Engineer: The target is the minor capsid protein from Listeriaceae, possibly just one domain of it: MSLRESFFDAIDAHLNASITMFSELRLSDLDIENQDIIFRFTPSPPGQRYFDRSRLKDFSFQIIVQHESRLTAMNTIEDITESLELSNGELVPDDGSFSLVGCEIYTEPTEIGKTDKNLFMWSAMFQAELSKN
The starting binder is a nanobody: EVQLVESGGGLVQAGGFLRLSCELRGSLSSDSGVAWFRQAPGKEREFVAGMEGITVYAEFVKGRFTISRDNAKSTVYLQMSSLKPEDTAIYFCARTEKGENPFFAPFIKYWGRGTQVTVSS

This is the structural model for those sequences.
């Protein structure tokens, strides 16, 4: 199991344990048809570290919520965002593959607009640092 | 060097229409993200419309604009109708690689120079 997959699984497990969501979190590209909650890895911002610590990894990721109800989309992404402000050790993978250094909001929850299917789309972005075990 | 070139802007009366075009260097695959943003004087650049697997429009568009793409011609379009004075802005074309986010300006590396749209009352 890759480190990225272990991280996603840990996030998924954490969210399911801490909040109620209208659908499961999907590690996927965007889907135009359905109400959905999507996790996507995103590129790290420019200014990458110049020292190489092979055990320290930075993951940037985005949560996207699509829903026919604006209020449901907003409340869902706000609940997710609040749940993912995580400090050292607060995210524990089942396979023990990493230790969380921290996870913080990079971009606050924001309504992007509406899809072709009249679903409201909201997004928030996060930056996490892990220590690979 | 310059990878995106917008055209089709101009002066138009309220209620009118314009079609903006954006030519991209290189091939444009269906997996690439494309978007239009706009910036009015004194304001931040704001999202107008974008495509990556799905098509998304900002709420202020309200069905008046249509984004489309012709991958064979490496060209992106914004068909604008029912134009209002509030639509006056410089319109920027943007592209992303697969997995990058075309809906948020901070994640966009490739911008055009912009084309001015002016809507008079």
């Amino acid at each position: 199991m890759s480190l990225r997959e272990s991280f996603f699984d840990a996030i998924d497990a954490h969210l399911n344990a801490s909040i109620t969501m209208f659908s499961e979190l999907r590690l996927s590209d965007l889907d135009i048809e359905n109400q959905d909650i999507i996790f996507r890895f995103t590129p790290s911002p420019p200014g990458q570290r110049y020292f190489d610590r092979s055990r320290l990894k930075d993951f940037s990721f985005q949560i996207i919520v699509q829903h026919e109800s604006r209020l449901t989309a907003m409340n869902t992404i706000e609940d997710i965002t609040e749940s993912l402000e995580l400090s050292n050790g607060e995210l524990v993978p089942d396979d023990g593959s990493f230790s969380l250094v921290g996870c913080e909001i990079y971009t606050e929850p924001t309504e992007i607009g509406k899809t072709d299917k009249n679903l409201f789309m909201w997004s928030a972005m996060f930056q996490a640092e892990l220590s690979k075990n | 060097e310059v990878q995106l070139v917008e055209s089709g802007g101009g002066l138009v009366q309220a209620g009118g229409f314009l079609r903006l075009s954006c030519e991209l260097r290189g091939s444009l695959s269906s997996d690439s993200g494309v978007a239009w943003f706009r910036q009015a004087p004194g304001k931040e650049r704001e999202f107008v419309a974008g495509m990556e697997g799905i098509t998304v429009y900002a709420e202020f568009v309200k069905g008046r604009f249509t984004i489309s793409r012709d991958n064979a011609k490496s060209t992106v379009y914004l068909q604008m109708s029912s134009l209002k004075p509030e639509d006056t802005a410089i319109y920027f074309c943007a592209r992303t690689e697969k997995g990058e986010n075309p809906f948020f300006a901070p994640f966009i590396k490739y911008w055009g120079r912009g084309t001015q749209v002016t809507v008079s009352s």
Everything here, structures and outcomes alike, comes from computation; none of these proteins has been made or tested, so every effect on binding is a prediction.

Engineer: Counting residues sequentially along each chain, binder residue E59 in CDR2 forms a salt bridge with target residue R70. What happens to predicted binding if we go with E59->Y?

Analyst: It is expected to get weaker, so E59 stays. The model finds no dependable placement for Y59, and no new contact can be named. A likely reason is charge: tyrosine is neutral and cannot replace glutamate's salt bridge with R70.

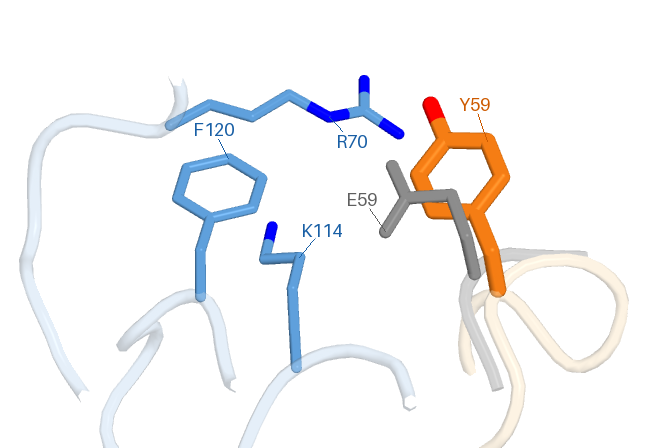
Close-up of E59->Y, with the old side chain gray, the new one orange, and target residues R70, K114 and F120 blue. The close-ups each come from a single predicted structure, whose polar contacts are dashed; some don't hold up in repeat predictions, and the text doesn't count them.

Engineer: Next is F104 in CDR3, which packs against the target's I112, S123 and M125. Would F104->R be a step backward for this binder?

Analyst: Yes, predicted binding worsens, and the incumbent is unchanged. R104 has no reliably modelled position. Arginine probably suits this spot poorly because it brings a positive charge to a surface where I112 and M125 are nonpolar.

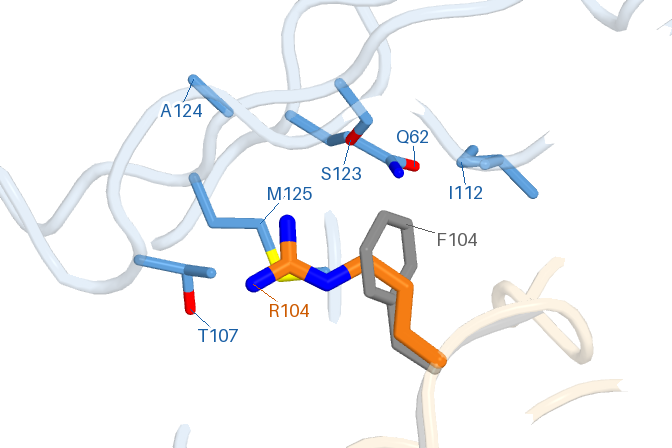
Close-up of F104->R laid onto the earlier design's pose, with target residues Q62, T107, I112, S123, A124 and M125 in blue.

Engineer: G53 in CDR2 has no steady contact with the target. Is the G53->D variant predicted to be a stronger or weaker binder than the incumbent?

Analyst: Weaker, by prediction, so glycine is kept. The pose around D53 is too uncertain to read contacts from. One plausible cause is that aspartate puts a charged side chain where glycine has none.

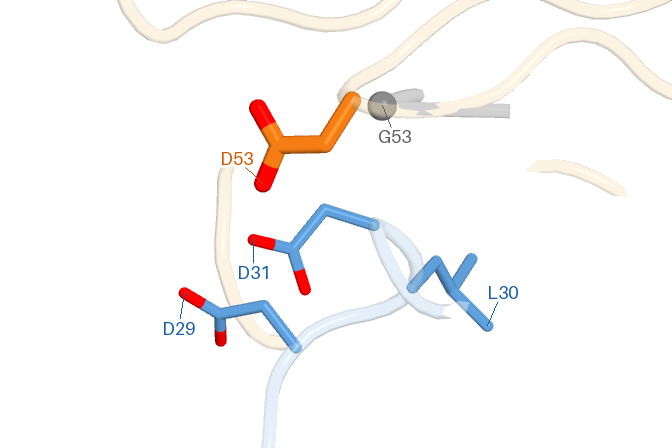
Close-up of G53->D, with target residues D29, L30 and D31 in blue.

Engineer: Y57, also in CDR2, makes a hydrogen bond with the target's K114, backbone to backbone. What happens to predicted binding with Y57->N?

Analyst: It is modelled as weaker, and Y57 remains. N57 gives no trustworthy contacts. The known contacts don't explain this result, since the hydrogen bond comes from the backbone rather than the tyrosine side chain.

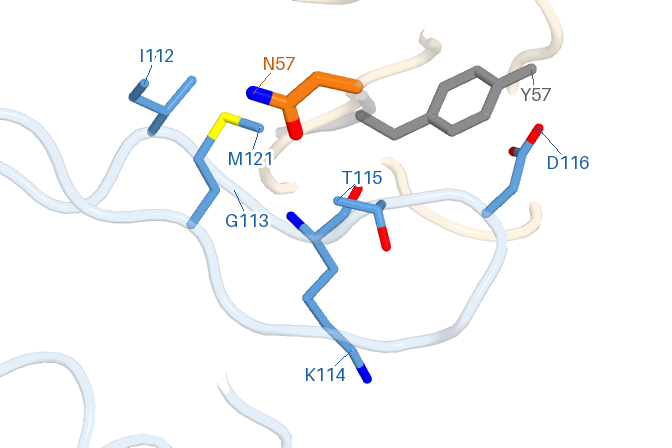
Close-up of Y57->N laid onto the earlier design's pose, with target residues I112, G113, K114, T115, D116 and M121 in blue.

Engineer: V56 sits next door and packs against G113 and M121 of the target. Would V56->K be a step backward?

Analyst: Yes, the computed binding gets worse, and the substitution is dropped. The model can't place K56 with any certainty. Valine is small and nonpolar, which fits a neighbor like M121; lysine's charge probably does not.

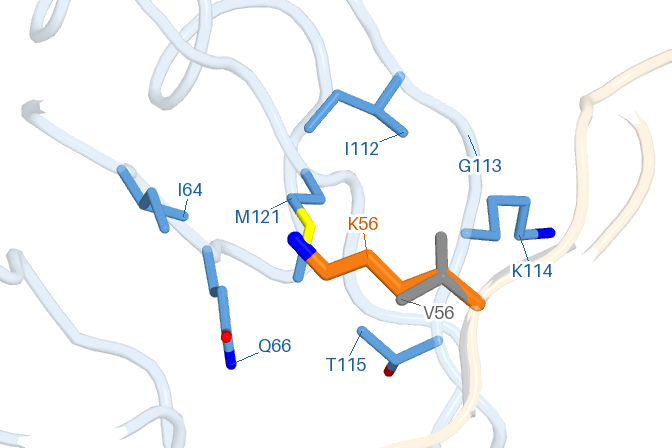
Close-up of V56->K laid onto the earlier design's pose, with target residues I64, Q66, I112, G113, K114, T115 and M121 in blue.

Engineer: Back in CDR3, F107 packs on the target's Y106 and M125. Is the F107->K variant a stronger or weaker predicted binder than the incumbent?

Analyst: Weaker, according to the predictions, so F107 stays. No clear position emerges for K107. The substitution trades an aromatic ring for a charged chain, likely a poor exchange beside Y106 and M125.

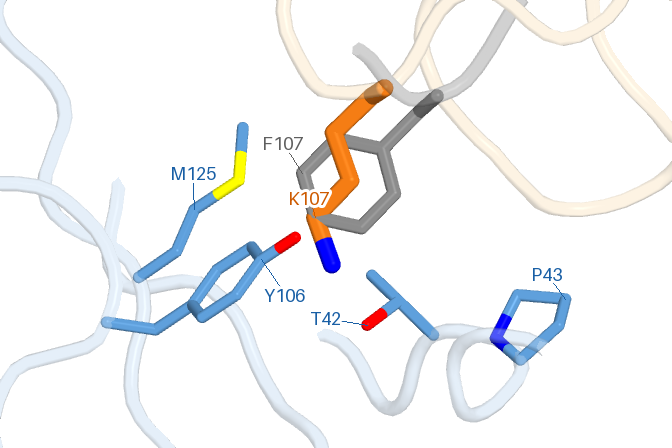
Close-up of F107->K, with target residues T42, P43, Y106 and M125 in blue.

Engineer: F103 in CDR3 packs against I112 of the target. What happens to predicted binding if we go with F103->R?

Analyst: It is expected to weaken, and the incumbent keeps F103. The modelled pose of R103 is not reliable enough to interpret. Giving up a nonpolar ring for a positive charge probably costs the packing on I112.

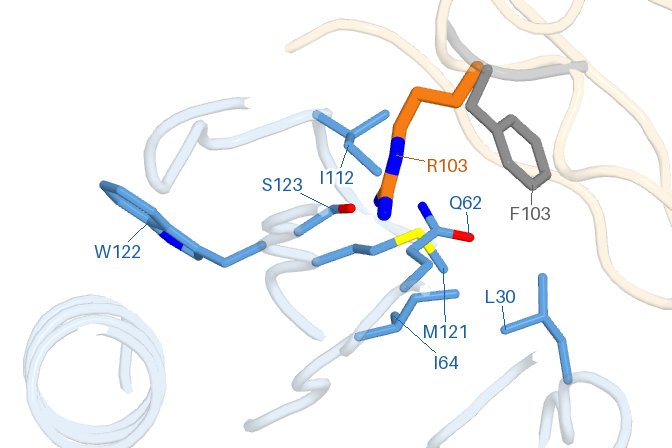
Close-up of F103->R laid onto the earlier design's pose, with target residues L30, Q62, I64, I112, M121, W122 and S123 in blue.

Engineer: N101 in CDR3 hydrogen-bonds to the target's Q62. Would N101->T be a step backward for this binder?

Analyst: No, a large step forward in predicted binding, so T101 is carried into the incumbent. T101 packs on M125 in place of the hydrogen bond to Q62, and the binder's F104 also gains packing on T107. Threonine is less polar than asparagine, which may suit M125 better.

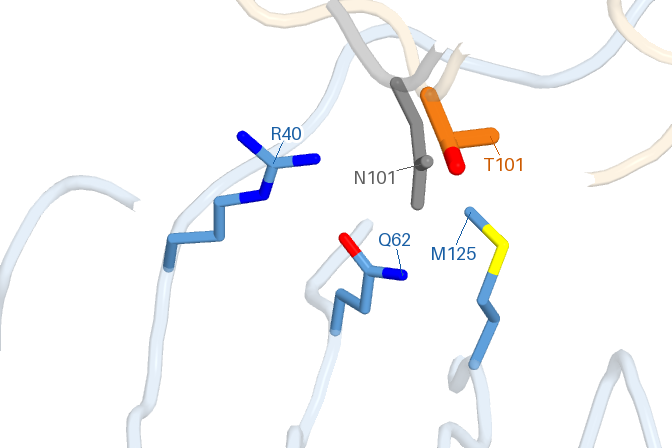
Close-up of N101->T, with target residues R40, Q62 and M125 in blue.

Engineer: With T101 in place, F103 packs on three target residues: L30, I112 and M121. Is the F103->L variant a stronger or weaker predicted binder than this new incumbent?

Analyst: Much weaker, by prediction, and F103 is retained. L103 has no confidently modelled contacts. Leucine is nonpolar too, so the missing aromatic ring is the likelier problem.

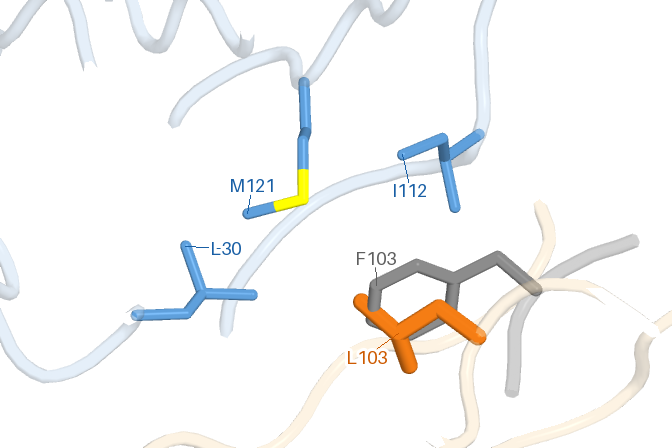
Close-up of F103->L, with target residues L30, I112 and M121 in blue.

Engineer: G53 now lies at the edge of the contact, just grazing the target's L30 and D31. What happens to predicted binding with G53->S?

Analyst: It is expected to become much weaker, so G53 stays. The model leaves the placement of S53 unsettled. Serine is small and uncharged, which suggests that any added side chain may be unwelcome here, whatever its charge.

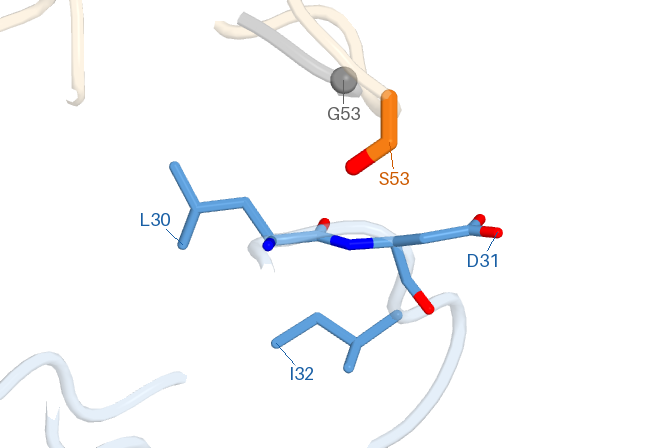
Close-up of G53->S, with target residues L30, D31 and I32 in blue.

Engineer: E52 in CDR2 holds a salt bridge with R40 of the target. Would E52->D be a step backward?

Analyst: Yes, a large one in the predictions, and glutamate is kept. D52 yields no dependable contact. The charge is the same, but aspartate's side chain is shorter, so it may not reach R40 as well.

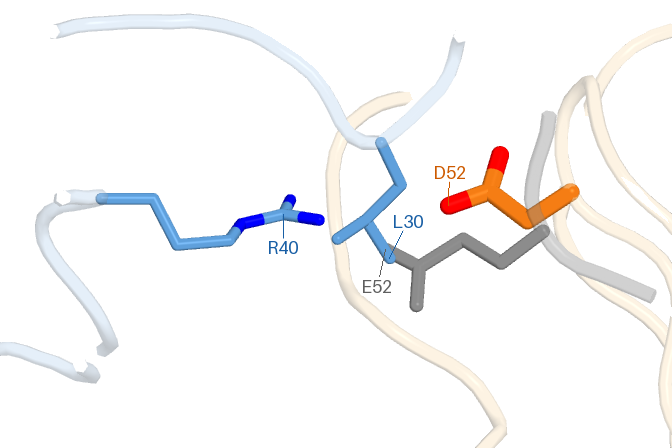
Close-up of E52->D, with target residues L30 and R40 in blue.

Engineer: At G53 again, where glycine only grazes L30 and D31, is the G53->P variant a stronger or weaker predicted binder than the incumbent?

Analyst: Far weaker, as modelled, so the glycine survives again. P53 can't be positioned with confidence. Proline is bulkier and more rigid than glycine, and either property could be the trouble.

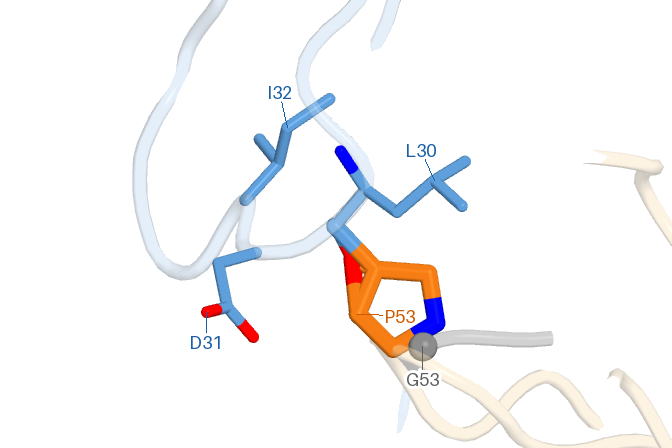
Close-up of G53->P, with target residues L30, D31 and I32 in blue.

Engineer: G99, near the start of CDR3, makes only slight contact with the target's R40, T42 and P43. What happens to predicted binding if we go with G99->F?

Analyst: It is predicted to weaken, and G99 remains. Here the new contacts can be read: F99 packs on D29 of the target, while the binder's E59 loses its packing on K114. A charged aspartate is probably a poor partner for a nonpolar ring.

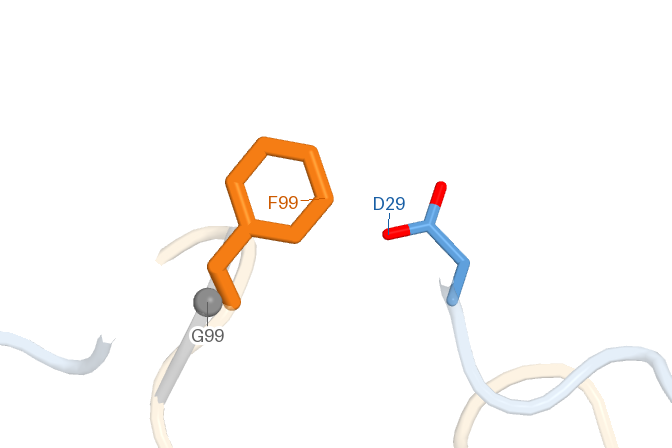
Close-up of G99->F, with target residue D29 in blue.

Engineer: F103 still packs on L30, I112 and M121. Would F103->Y be a step backward for this binder?

Analyst: No, a step forward in predicted binding, and Y103 joins T101 in the incumbent. Y103 packs on the same three target residues. Elsewhere in the binder, I54 gains packing on I32 and T101 gains a hydrogen bond to Q62, while E59 loses its packing on K114. Tyrosine keeps the aromatic ring, which likely preserves the packing; those gains elsewhere may account for the improvement.

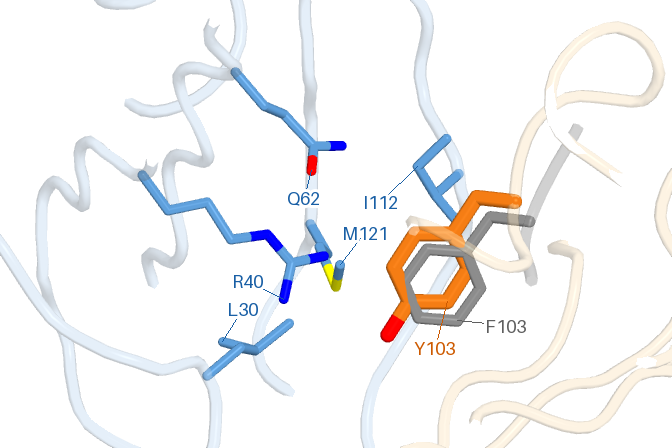
Close-up of F103->Y, with target residues L30, R40, Q62, I112 and M121 in blue.

Engineer: Y103 now covers L30, I112 and M121. Is the Y103->H variant a stronger or weaker predicted binder than the incumbent?

Analyst: Much weaker, the predictions say, so Y103 stays. No firm pose is available for H103. Histidine is aromatic, but its ring is smaller and more polar, probably a worse match for this nonpolar group.

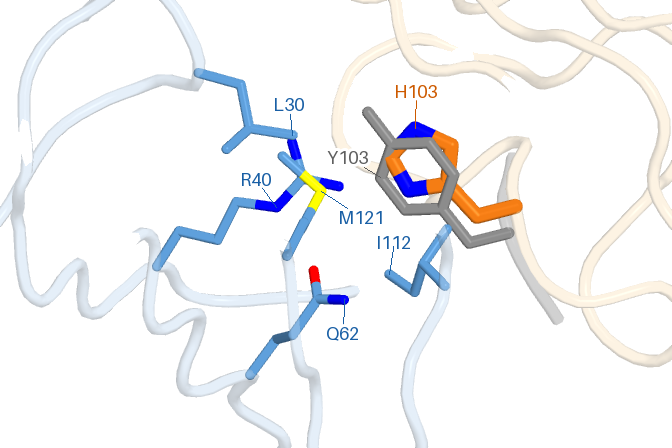
Close-up of Y103->H, with target residues L30, R40, Q62, I112 and M121 in blue.

Engineer: F104 in the incumbent packs on T107, T110, I112, S123 and M125 of the target. What happens to predicted binding with F104->Y?

Analyst: Nothing much; it is expected to be roughly unchanged, and the incumbent keeps F104. Y104 still packs on T107, I112, S123 and M125, but no longer on T110. Its side chain adds hydrogen bonds to both the side chain and the backbone of S123. The new polar contacts may simply offset what is lost.

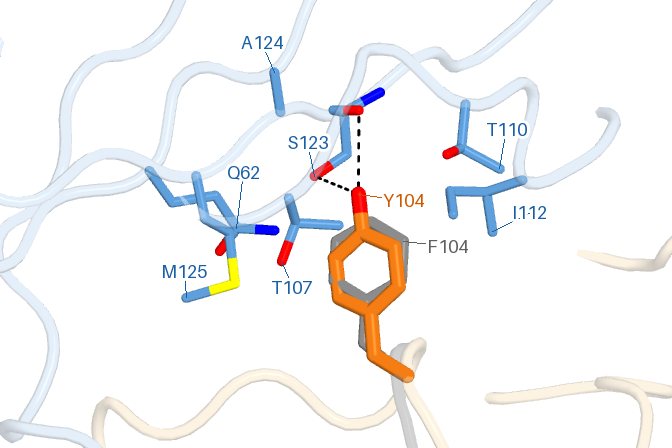
Close-up of F104->Y, with target residues Q62, T107, T110, I112, S123, A124 and M125 in blue.

Engineer: V56 packs on I112, G113 and M121 in this incumbent. Would V56->N be a step backward?

Analyst: Yes, a large one in predicted binding, so V56 stays. The model offers no solid placement for N56. Asparagine is uncharged but polar, so polarity alone may be enough to spoil the fit against I112 and M121.

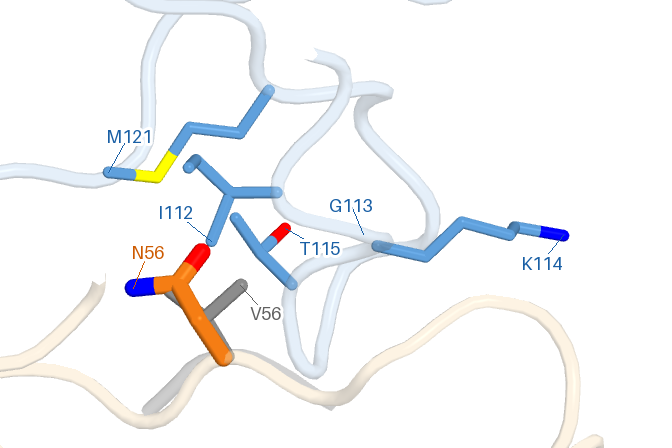
Close-up of V56->N laid onto the earlier design's pose, with target residues I112, G113, K114, T115 and M121 in blue.

Engineer: Which design stands as the overall best?

Analyst: The starting nanobody with N101->T/F103->Y. It is predicted to bind far better than the start, though its modelled interface is only moderately confident. Its sequence is: EVQLVESGGGLVQAGGFLRLSCELRGSLSSDSGVAWFRQAPGKEREFVAGMEGITVYAEFVKGRFTISRDNAKSTVYLQMSSLKPEDTAIYFCARTEKGETPYFAPFIKYWGRGTQVTVSS

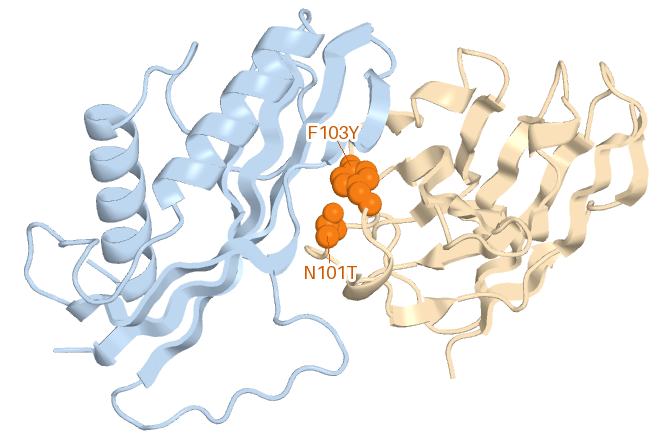
The whole final complex, with the target pale blue, the binder pale orange, and the side chains that differ from the start shown as orange spheres.

Engineer: So what does this target want from a binder?

Analyst: The predictions favor nonpolar, mostly aromatic side chains from CDR3 against the target's L30, I112, M121 and M125. Position 103 wants a large aromatic ring: tyrosine ranks above phenylalanine, while arginine, leucine and histidine all fall short. Position 104 accepts phenylalanine or tyrosine about equally, but not arginine. At 107, phenylalanine is favored over lysine, the only alternative modelled. Position 101 favors threonine over asparagine; in the final design it packs on M125 and hydrogen-bonds to Q62.

Engineer: And CDR2?

Analyst: Position 52 favors glutamate, whose negative charge pairs with the target's R40; the shorter aspartate does much worse. Position 56 favors small, nonpolar valine over lysine or asparagine. Position 53 favors glycine over aspartate, serine and proline. Tyrosine at 57 and glutamate at 59 each beat the one replacement modelled, but the reasons are less certain: the contact at 57 is through the backbone, and E59 has no listed contact in the final design.

Engineer: What should be avoided?

Analyst: The predictions argue against placing charged or strongly polar side chains against the nonpolar patch, adding a side chain at G53, and putting a bulky ring at G99, where phenylalanine ends up against D29.